# Editing an antibody Fv against a TfoX N-terminal domain-containing protein

Target, a TfoX N-terminal domain-containing protein from Planctomycetia: MAYDELLARRVRPFLAGYPGFSEKRMFGGIAYFLDGNWCIGIFKESMVVRVGLEDYEAALQEPHVTPFGSEGRTMRGWVMVDPLGLEDLPAVRAWVERGAAFVETLPPKE

Starting antibody Fv: VH: QVQLQESGPGLVKPSETLSLTCSISGVSVTSEEWSWIRQSPGKGLEWIGYINYEGSINYNPSLKSRLTISVDTSKNQFSLKITSVTAADTAVYYCASGDVDKNFALDYWGQGTPVTVSS VL: EIVLTQSPATLSVSPGGRASLSCRASQSVEDDLSWYQQKPGQAPRLVIYGASNRATDISPRFSGSRSGTDFNLTISRMQSGDFAVYFCQQAFGGTYTFGQGTKLEIK

Predicted starting complex, target first:
């Protein structure tokens, strides 16, 4: 599975300045981490955002947002934002900041 | 320093219920995915099931009808029950953490506890 | 069910040598494959996750790779602590399976 490199280039700058930023290829896409905790993923043309359990139901109410997961596993606390929800940079920035706000509450990992 | 420790009886009679508990320290039981795995003497590893931080459970389909996995947040533990055991359930039982940040790889394991099913 | 077939069942390697262990998945698991090392009397220890990422404190002598549904673990310059049984494991979807293991023994 591939990921849209142009989308990744649009998203990455919004996270690169955070402490402990790193990236890895995961699940067939690219994943961005803050202090070892997965925050944002890019899979095909969509963006996965880790919003956490408290924000999960509210995030699912946003337009162009669907549950994230693999076959037989729904990952509550992560949402997938479809391309129509990512059409402008302010929308992309808002989603990235929402994920980072949650992930910064988590203990650092390696 | 995440640590996991299995506990439970080492001998169980056929047709009875095997019950095991995994005690967790260094992290909250509500923060990760937790699996039970077993290893039969001279055989490979078999995944039994997991429970995630949401309480969502997934069982190995071949064992599903006999399994219960549960969590006790007040004790920071999760548990396994297998009903109607037979000699085929004799194994070393492990609990392990599944880390979403590592593709759900099992990065912390307990020491394992041997369980024998014998008449 | 996703079946993981490991080969060979046993591999003999001299100290300082190089080992290559294979795991083939019966269907696509993307990069959701990990490798574990198990020494006698011990629990498995994570070595490689996400097909190619080394776990914490794992020597760079260990490397993992993927080609489609074929996965390899390579250990260069074998040391005494590397002789063990190695298992692959997939975490794709909601059910996990393990390979049957490859025993890596001293020649």
């Amino acid at each position: 599975m591939a990921y849209d490199e142009l989308l990744a280039r649009r998203v990455r700058p919004f996270l690169a300045g955070y402490p402990g930023f790193s990236e890895k290829r995961m699940f067939g896409g690219i994943a961005y981490f803050l202090d070892g905790n997965w925050c944002i993923g890019i899979f095909k043309e969509s963006m996965v955002v880790r919003v956490g359990l408290e924000d999960y139901e509210a995030a699912l109410q946003e337009p162009h947002v669907t549950p994230f997961g693999s076959e037989g596993r729904t990952m509550r606390g992560w949402v997938m934002v479809d391309p129509l929800g990512l059409e402008d940079l302010p929308a992309v920035r808002a989603w990235v900041e929402r994920g980072a706000a949650f992930v910064e509450t988590l203990p650092p990992k390696e | 320093q995440v640590q996991l420790q299995e506990s439970g009886p080492g001998l169980v009679k056929p047709s009875e219920t095997l019950s095991l508990t995994c005690s967790i320290s260094g992290v909250s039981v509500t923060s990760e995915e937790w699996s039970w795995i077993r290893q039969s003497p001279g055989k490979g590893l078999e995944w039994i099931g997991y429970i995630n931080y949401e309480g969502s459970i997934n069982y190995n389909p071949s064992l599903k009808s006999r399994l219960t996995i549960s969590v006790d947040t007040s004790k920071n533990q999760f548990s396994l029950k297998i009903t109607s055991v037979t000699a085929a359930d004799t194994a070393v039982y492990y609990c392990a953490s599944g880390d979403v940040d590592k593709n759900f790889a099992l990065d912390y394991w307990g020491q394992g506890t041997p369980v024998t099913v014998s008449s | 069910e996703i079946v993981l077939t490991q080969s060979p069942a046993t591999l003999s390697v001299s100290p300082g040598g190089r080992a290559s262990l294979s795991c083939r998945a019966s269907q696509s698991v993307e990069d959701d494959l990990s490798w574990y090392q198990q020494k006698p009397g011990q629990a498995p220890r994570l070595v490689i996750y996400g097909a190619s990422n080394r776990a914490t404190d794992i020597s760079p002598r260990f490397s993992g790779s993927r080609s489609g549904t074929d996965f390899n673990l390579t250990i260069s310059r074998m040391q005494s602590g590397d002789f063990a049984v190695y298992f692959c494991q997939q975490a794709f979807g909601g059910t996990y399976t393990f390979g049957q293991g490859t025993k890596l023994e001293i020649k």

The site combined target strand residues, including K24, M26, W38 and R50, with helical L53 and loops bearing F27, S70, R73, R76 and K109. It offered several positive charges alongside hydrophobic side chains.

All structures and binding outcomes here were computed, not measured. Each candidate was made from, and compared with, the reference, meaning the best design up to that point. Numbering runs sequentially along each chain rather than following an antibody scheme.

## 1. Heavy-chain position 54

Modeling suggested that, upon heavy-chain E54→D, the binder gained affinity. Both acids in this CDR-H2 position formed a salt bridge with target R76 and packed against it and L53. The contacts did not explain the gain, though the shorter aspartate may have paid less to hold still. This candidate became the reference.

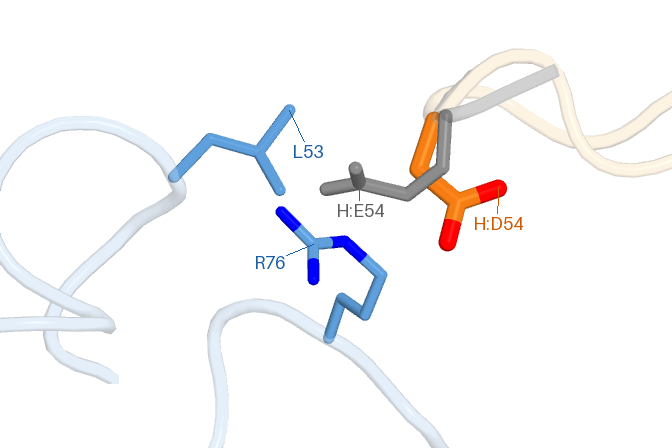
Heavy-chain E54→D near target L53 and R76, with the old side chain gray, the new one orange and target residues blue. In every panel, a dashed line is a polar contact in that particular model; the text follows the consensus of the predictions, so the two can differ.

## 2. Heavy-chain 101 and light-chain 53

Seemingly, heavy-chain D101→V with light-chain N53→Q had far lower predicted affinity. In CDR-H3, D101 had paired with target K109 and hydrogen-bonded to the W38 backbone, which a valine side chain cannot do. Light-chain N53 had only grazed target R25. Losing the aspartate was the likelier cause, but the edits came together and no reliable pose emerged.

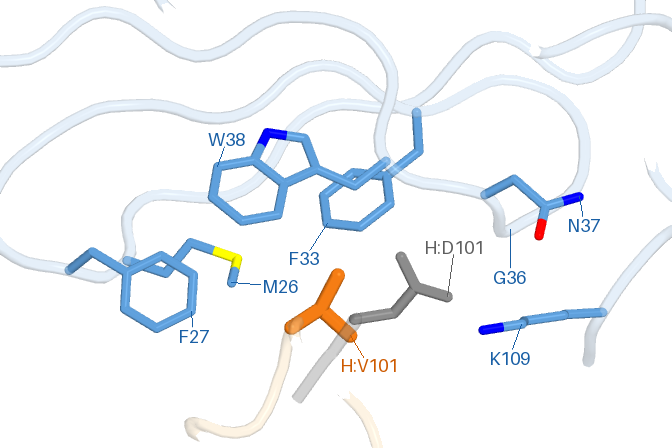
Heavy-chain D101→V amid target F33, W38, K109 and their neighbors.

## 3. Heavy-chain position 99

With heavy-chain D99→L, the binder likely ranked far below the reference. The CDR-H3 aspartate had formed a salt bridge with target K109, whereas leucine found no lasting partner. Heavy-chain D101 also lost its hydrogen bond to the target W38 backbone, suggesting that D99 helped position its neighbor.

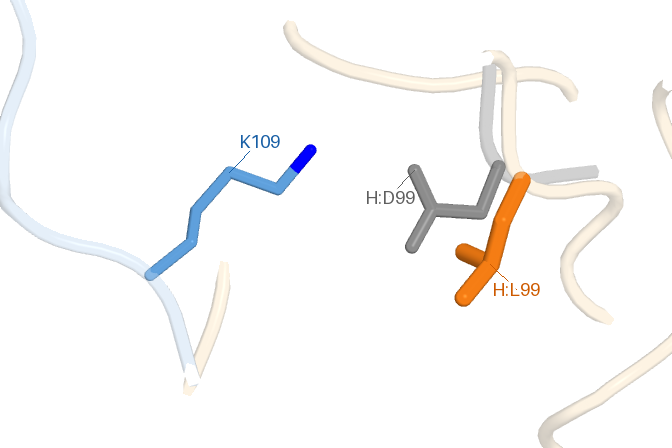
Heavy-chain D99→L near target K109.

## 4. Light-chain position 92

Light-chain F92→Y was predicted to leave the complex about as stable as before. This CDR-L3 phenylalanine had only brushed target S70, and tyrosine made no persistent contact. The added hydroxyl apparently had nothing to engage, and the edit was not kept.

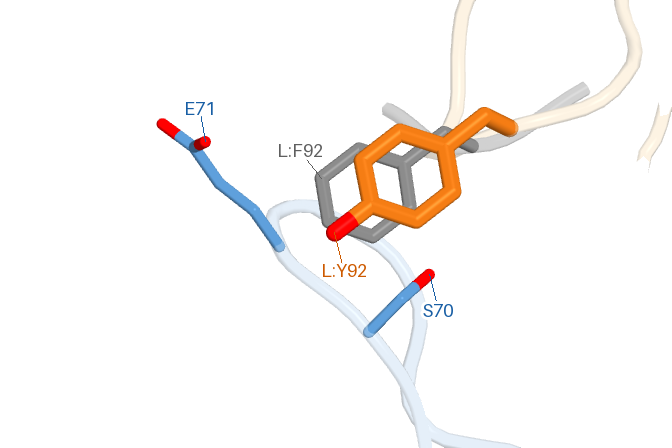
Light-chain F92→Y beside target S70 and E71.

## 5. Light-chain position 94

As for light-chain G94→D, the binder ended up binding worse in the model. The CDR-L3 glycine had lain lightly against target E71, G72 and R73. Aspartate grazed only G72 and formed no salt bridge with R73, so its charge may have been unwelcome near target E71.

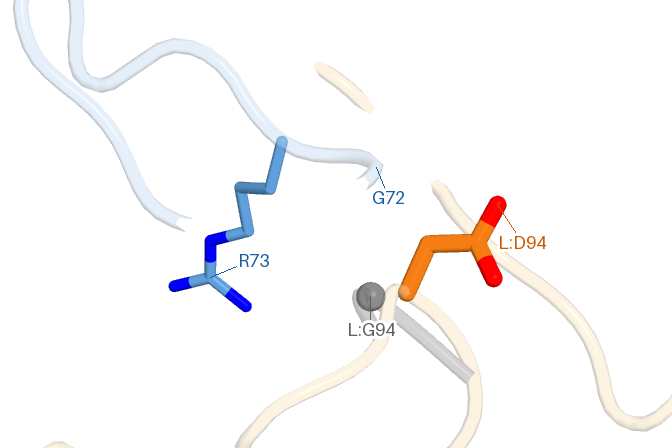
Light-chain G94→D beside target G72 and R73.

## 6. Heavy-chain positions 53 and 104

Modeling suggested that heavy-chain Y53→K/F104→E cost a great deal of affinity. Y53 in CDR-H2 had packed against target L53, R76 and W78 and hydrogen-bonded to the R76 backbone. F104 in CDR-H3 had rested on target R73 and M75. Replacing both rings with charges probably removed important packing, although the pose was too uncertain to show it.

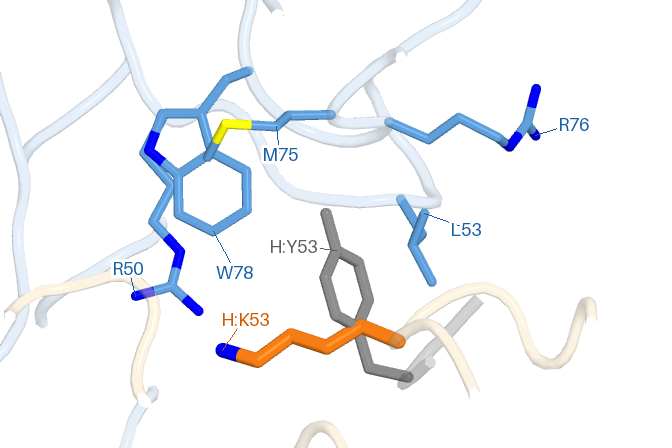
Heavy-chain Y53→K, laid onto the reference pose, near target R50, L53, R76 and W78.

## 7. Heavy-chain 103 and light-chain 32 and 93

Heavy-chain N103→L with light-chain D32→Y/G93→Q appeared to have higher affinity in the prediction. Leucine in CDR-H3 packed against target M26 as well as F27, while tyrosine in CDR-L1 added target S70 to its F27 contact. Light-chain D31 also engaged F27, including its backbone, but light-chain Q93 remained peripheral.

Better coverage of the hydrophobic M26–F27 patch plausibly helped, though no edit was isolated. All three entered the new reference.

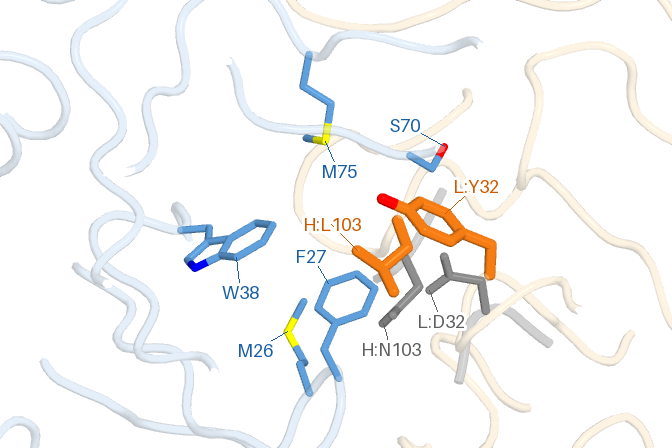
Heavy-chain N103→L and light-chain D32→Y around target M26, F27 and S70.

## 8. Heavy-chain 52 and light-chain 93

With heavy-chain N52→T and light-chain Q93→G, the binder likely ranked above the reference. Threonine in CDR-H2 hydrogen-bonded to target R73, which asparagine had scarcely reached. The restored CDR-L3 glycine bonded through its backbone to target S70, perhaps because it let the loops approach more closely. Either change could have supplied the gain, and both were carried forward.

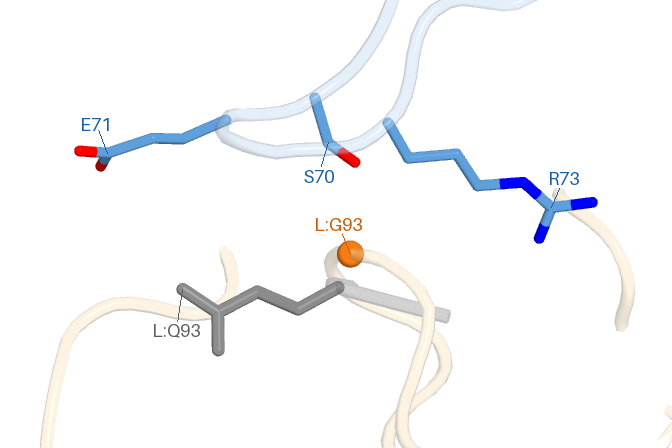
Light-chain Q93→G beside target S70, E71 and R73.

## 9. Heavy-chain position 50

Heavy-chain Y50→Q destabilized the modeled complex. The CDR-H2 tyrosine had packed against target R73, whereas glutamine hardly reached it, and heavy-chain D54 lost its packing against target R76. An aromatic ring offers arginine a broad face that a flexible amide probably could not replace.

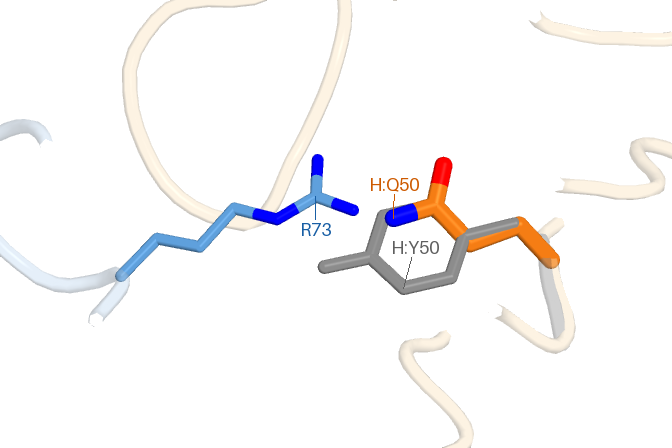
Heavy-chain Y50→Q near target R73.

## 10. Heavy-chain 54 and light-chain 32

As for heavy-chain D54→E with light-chain Y32→D, predicted binding ended up much worse. Both edits restored starting residues. Glutamate kept the contacts with target L53 and R76, but aspartate only skimmed target F27 and S70, and heavy-chain T52 lost its bond to target R73. Since the position 54 swap alone had made a smaller difference earlier, losing the tyrosine probably contributed.

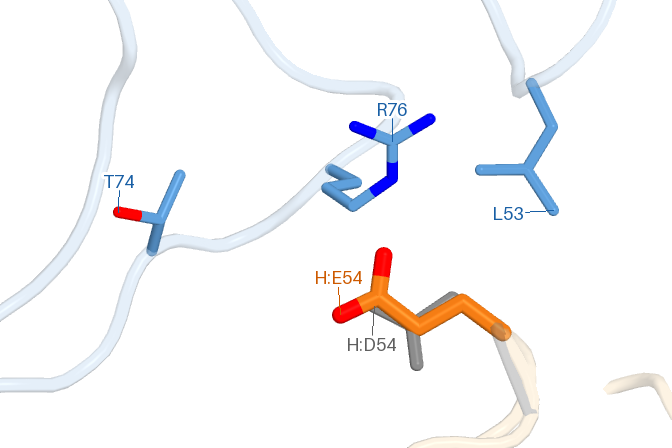
Heavy-chain D54→E near target L53, T74 and R76.

## 11. Heavy-chain 54 and light-chain 31 and 32

Modeling suggested a steep loss of affinity upon heavy-chain D54→R with light-chain D31→F/Y32→I. Arginine replaced the acidic partner of target R76 with a like charge. The CDR-L1 edits replaced two residues that had packed against target F27, with D31 also bonding to its backbone. No dependable pose was obtained, so these explanations remained tentative.

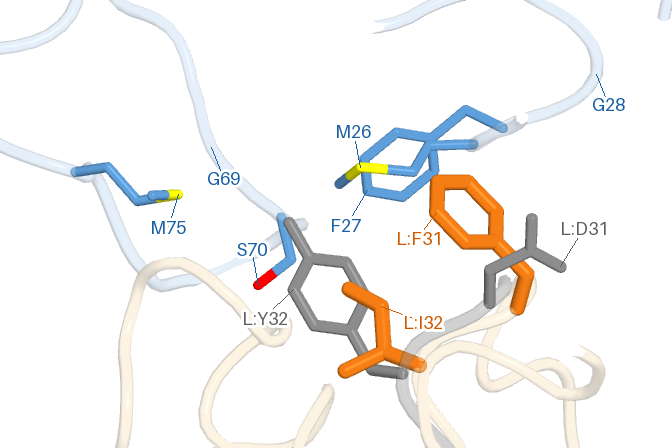
Light-chain D31→F/Y32→I, laid onto the reference pose, near target F27, G28 and S70.

## 12. Heavy-chain positions 53 and 103

Seemingly, heavy-chain Y53→E/L103→Y had far lower computed affinity. Glutamate gained a salt bridge with target R50 but gave up the tyrosine's packing against L53 and R76 and its backbone hydrogen bond. At position 103, tyrosine kept target F27 but lost M26, and light-chain D31 let go of F27. One new charge pair apparently could not offset these combined losses.

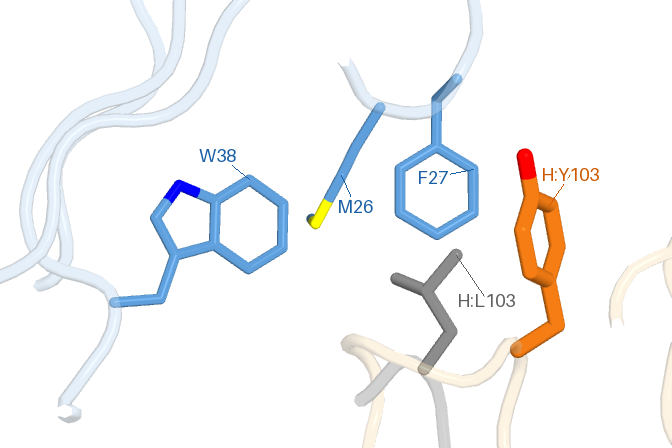
Heavy-chain L103→Y near target M26, F27 and W38.

## 13. Heavy-chain 50 and light-chain 49

With heavy-chain Y50→S and light-chain Y49→R, the binder likely ranked far below the reference. Serine removed the ring beside target R73. Light-chain Y49, a framework residue, had packed against and hydrogen-bonded to target K24, which arginine would be expected to repel. The model produced no trustworthy pose, and the two effects could not be separated.

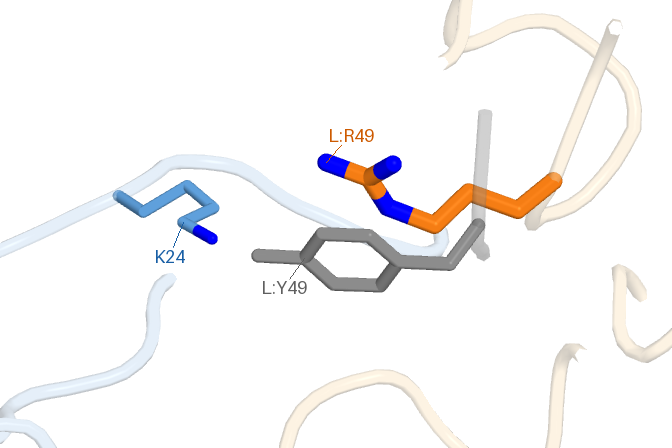
Light-chain Y49→R near target K24.

## 14. Heavy-chain 33 and light-chain 49 and 93

Heavy-chain E33→D with light-chain Y49→F/G93→I strongly destabilized the predicted complex. The shorter CDR-H1 acid still paired with target R73, but heavy-chain Y50 lost its packing there and T52 its hydrogen bond. Phenylalanine kept the packing against target K24 without the hydroxyl's bond. Isoleucine lost glycine's backbone bond to target S70, although light-chain F92 picked one up. Several small disruptions may have added together.

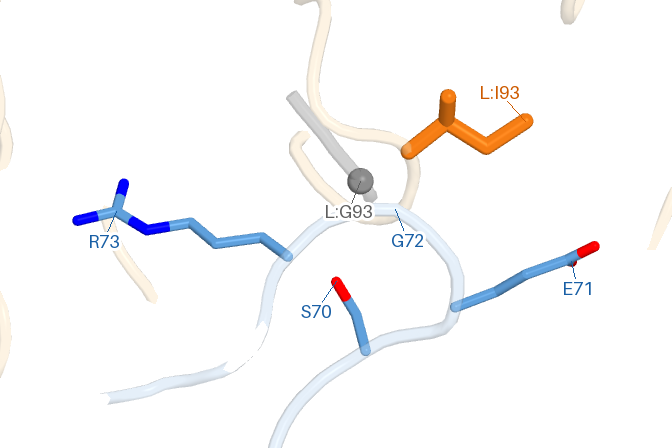
Light-chain G93→I beside target S70, E71, G72 and R73.

## 15. Heavy-chain position 32

As for heavy-chain E32→A, the binder ended up binding far worse in the model. This CDR-H1 glutamate had formed a salt bridge with target K109, while alanine made no stable contact. New packing by heavy-chain V100 and D101 did not compensate. As with heavy-chain D99, removing a single acid near this lysine seemed costly even when others remained.

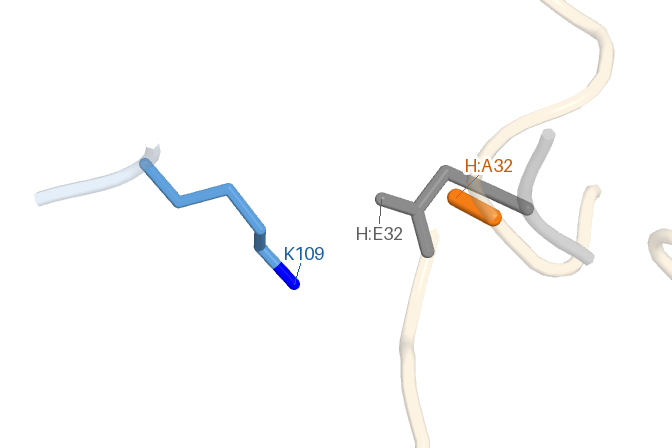
Heavy-chain E32→A near target K109.

## 16. Heavy-chain 103 and light-chain 32 and 94

Modeling suggested that, upon heavy-chain L103→F with light-chain Y32→K/G94→Y, the binder roughly retained its affinity. Phenylalanine kept target F27 and traded M26 for G69, S70 and M75. Lysine preserved packing against target F27 and S70, presumably through its long hydrocarbon stem. Light-chain Y94 packed against target R73 and bonded to the T74 backbone, but heavy-chain T52 lost its R73 bond. Gains and losses may have canceled, and the reference stayed.

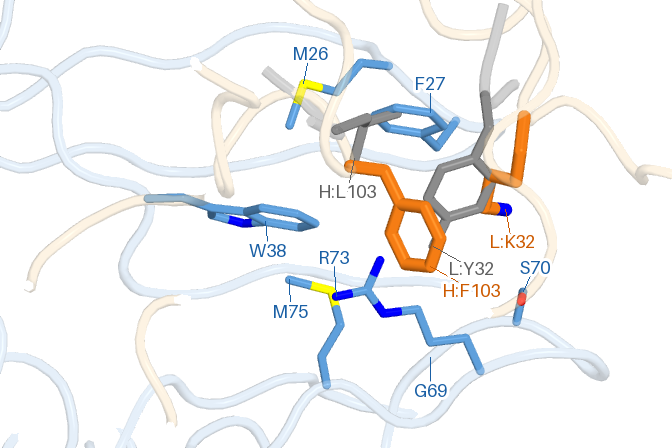
Heavy-chain L103→F and light-chain Y32→K near target M26, F27, S70 and M75.

## 17. Heavy-chain 50 and light-chain 32

Heavy-chain Y50→L with light-chain Y32→I appeared to have far lower predicted affinity. Leucine made only slight contact with target R73, and heavy-chain T52 lost its bond there. Isoleucine held target F27 but no longer packed against S70. Hydrophobicity alone seemed insufficient, with shape and reach probably mattering at one or both positions.

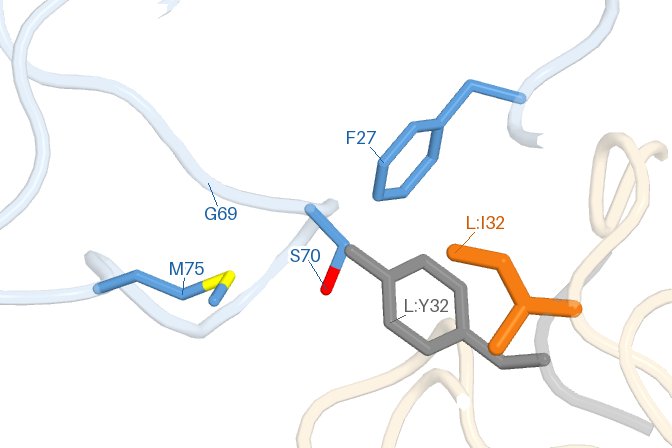
Light-chain Y32→I near target F27, G69, S70 and M75.

## 18. Heavy-chain 33 and light-chain 53

With heavy-chain E33→T and light-chain N53→D, the binder likely ranked far below the reference. Threonine lost the salt bridge with target R73, and heavy-chain Y50 and T52 lost their contacts with it too. In CDR-L2, aspartate packed against target K24 but gave up asparagine's bond to the R25 backbone, lacking an amide donor. Either loss could have contributed.

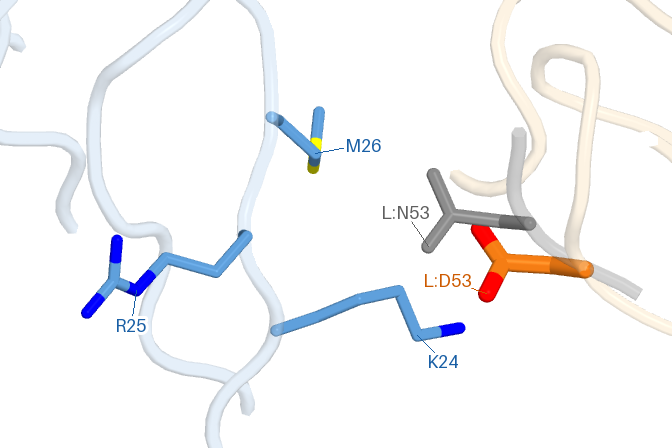
Light-chain N53→D near target K24, R25 and M26.

## The resulting design

Candidate 8 was the overall best, with a confidently modeled interface and far better predicted binding than the start. It carried heavy-chain N52→T/E54→D/N103→L and light-chain D32→Y.

Final sequence: VH: QVQLQESGPGLVKPSETLSLTCSISGVSVTSEEWSWIRQSPGKGLEWIGYITYDGSINYNPSLKSRLTISVDTSKNQFSLKITSVTAADTAVYYCASGDVDKLFALDYWGQGTPVTVSS VL: EIVLTQSPATLSVSPGGRASLSCRASQSVEDYLSWYQQKPGQAPRLVIYGASNRATDISPRFSGSRSGTDFNLTISRMQSGDFAVYFCQQAFGGTYTFGQGTKLEIK

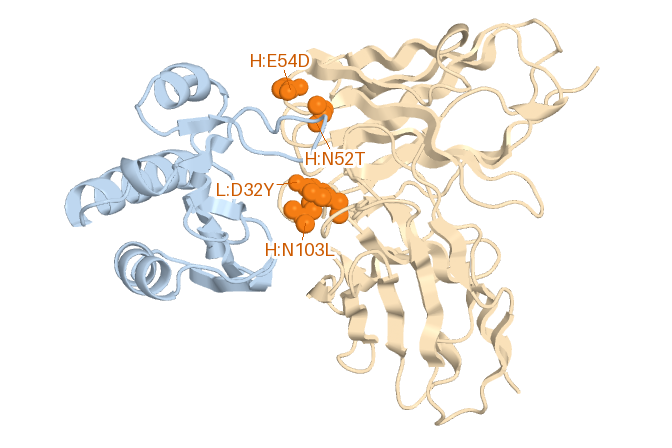
The final complex, with the target pale blue, the binder pale orange and side chains differing from the start as orange spheres.

## What this target wants from a binder

The predictions favored acids facing the target's basic residues: heavy-chain E32, D99 and D101 around K109, E33 at R73, and D54 at R76. Single edits supported E32, D99 and D54 most directly. Target R73 was also best served by an aromatic ring at heavy-chain 50, accompanied by F104 packing and a T52 hydrogen bond.

The favored designs covered target M26 and F27 with a hydrophobic side chain such as heavy-chain L103, and spanned F27 and S70 with a far-reaching one such as light-chain Y32. They kept heavy-chain Y53 against target L53 and R76, light-chain Y49 against K24, and light-chain D31, N53 and G93 as hydrogen-bonding partners. Evidence for these positions came from combined edits and was less certain.

The predictions argued against removing the acids around target K109, placing positive charges opposite K24 or R76, exchanging the central aromatic rings for small or charged side chains, and adding an acid at light-chain 94.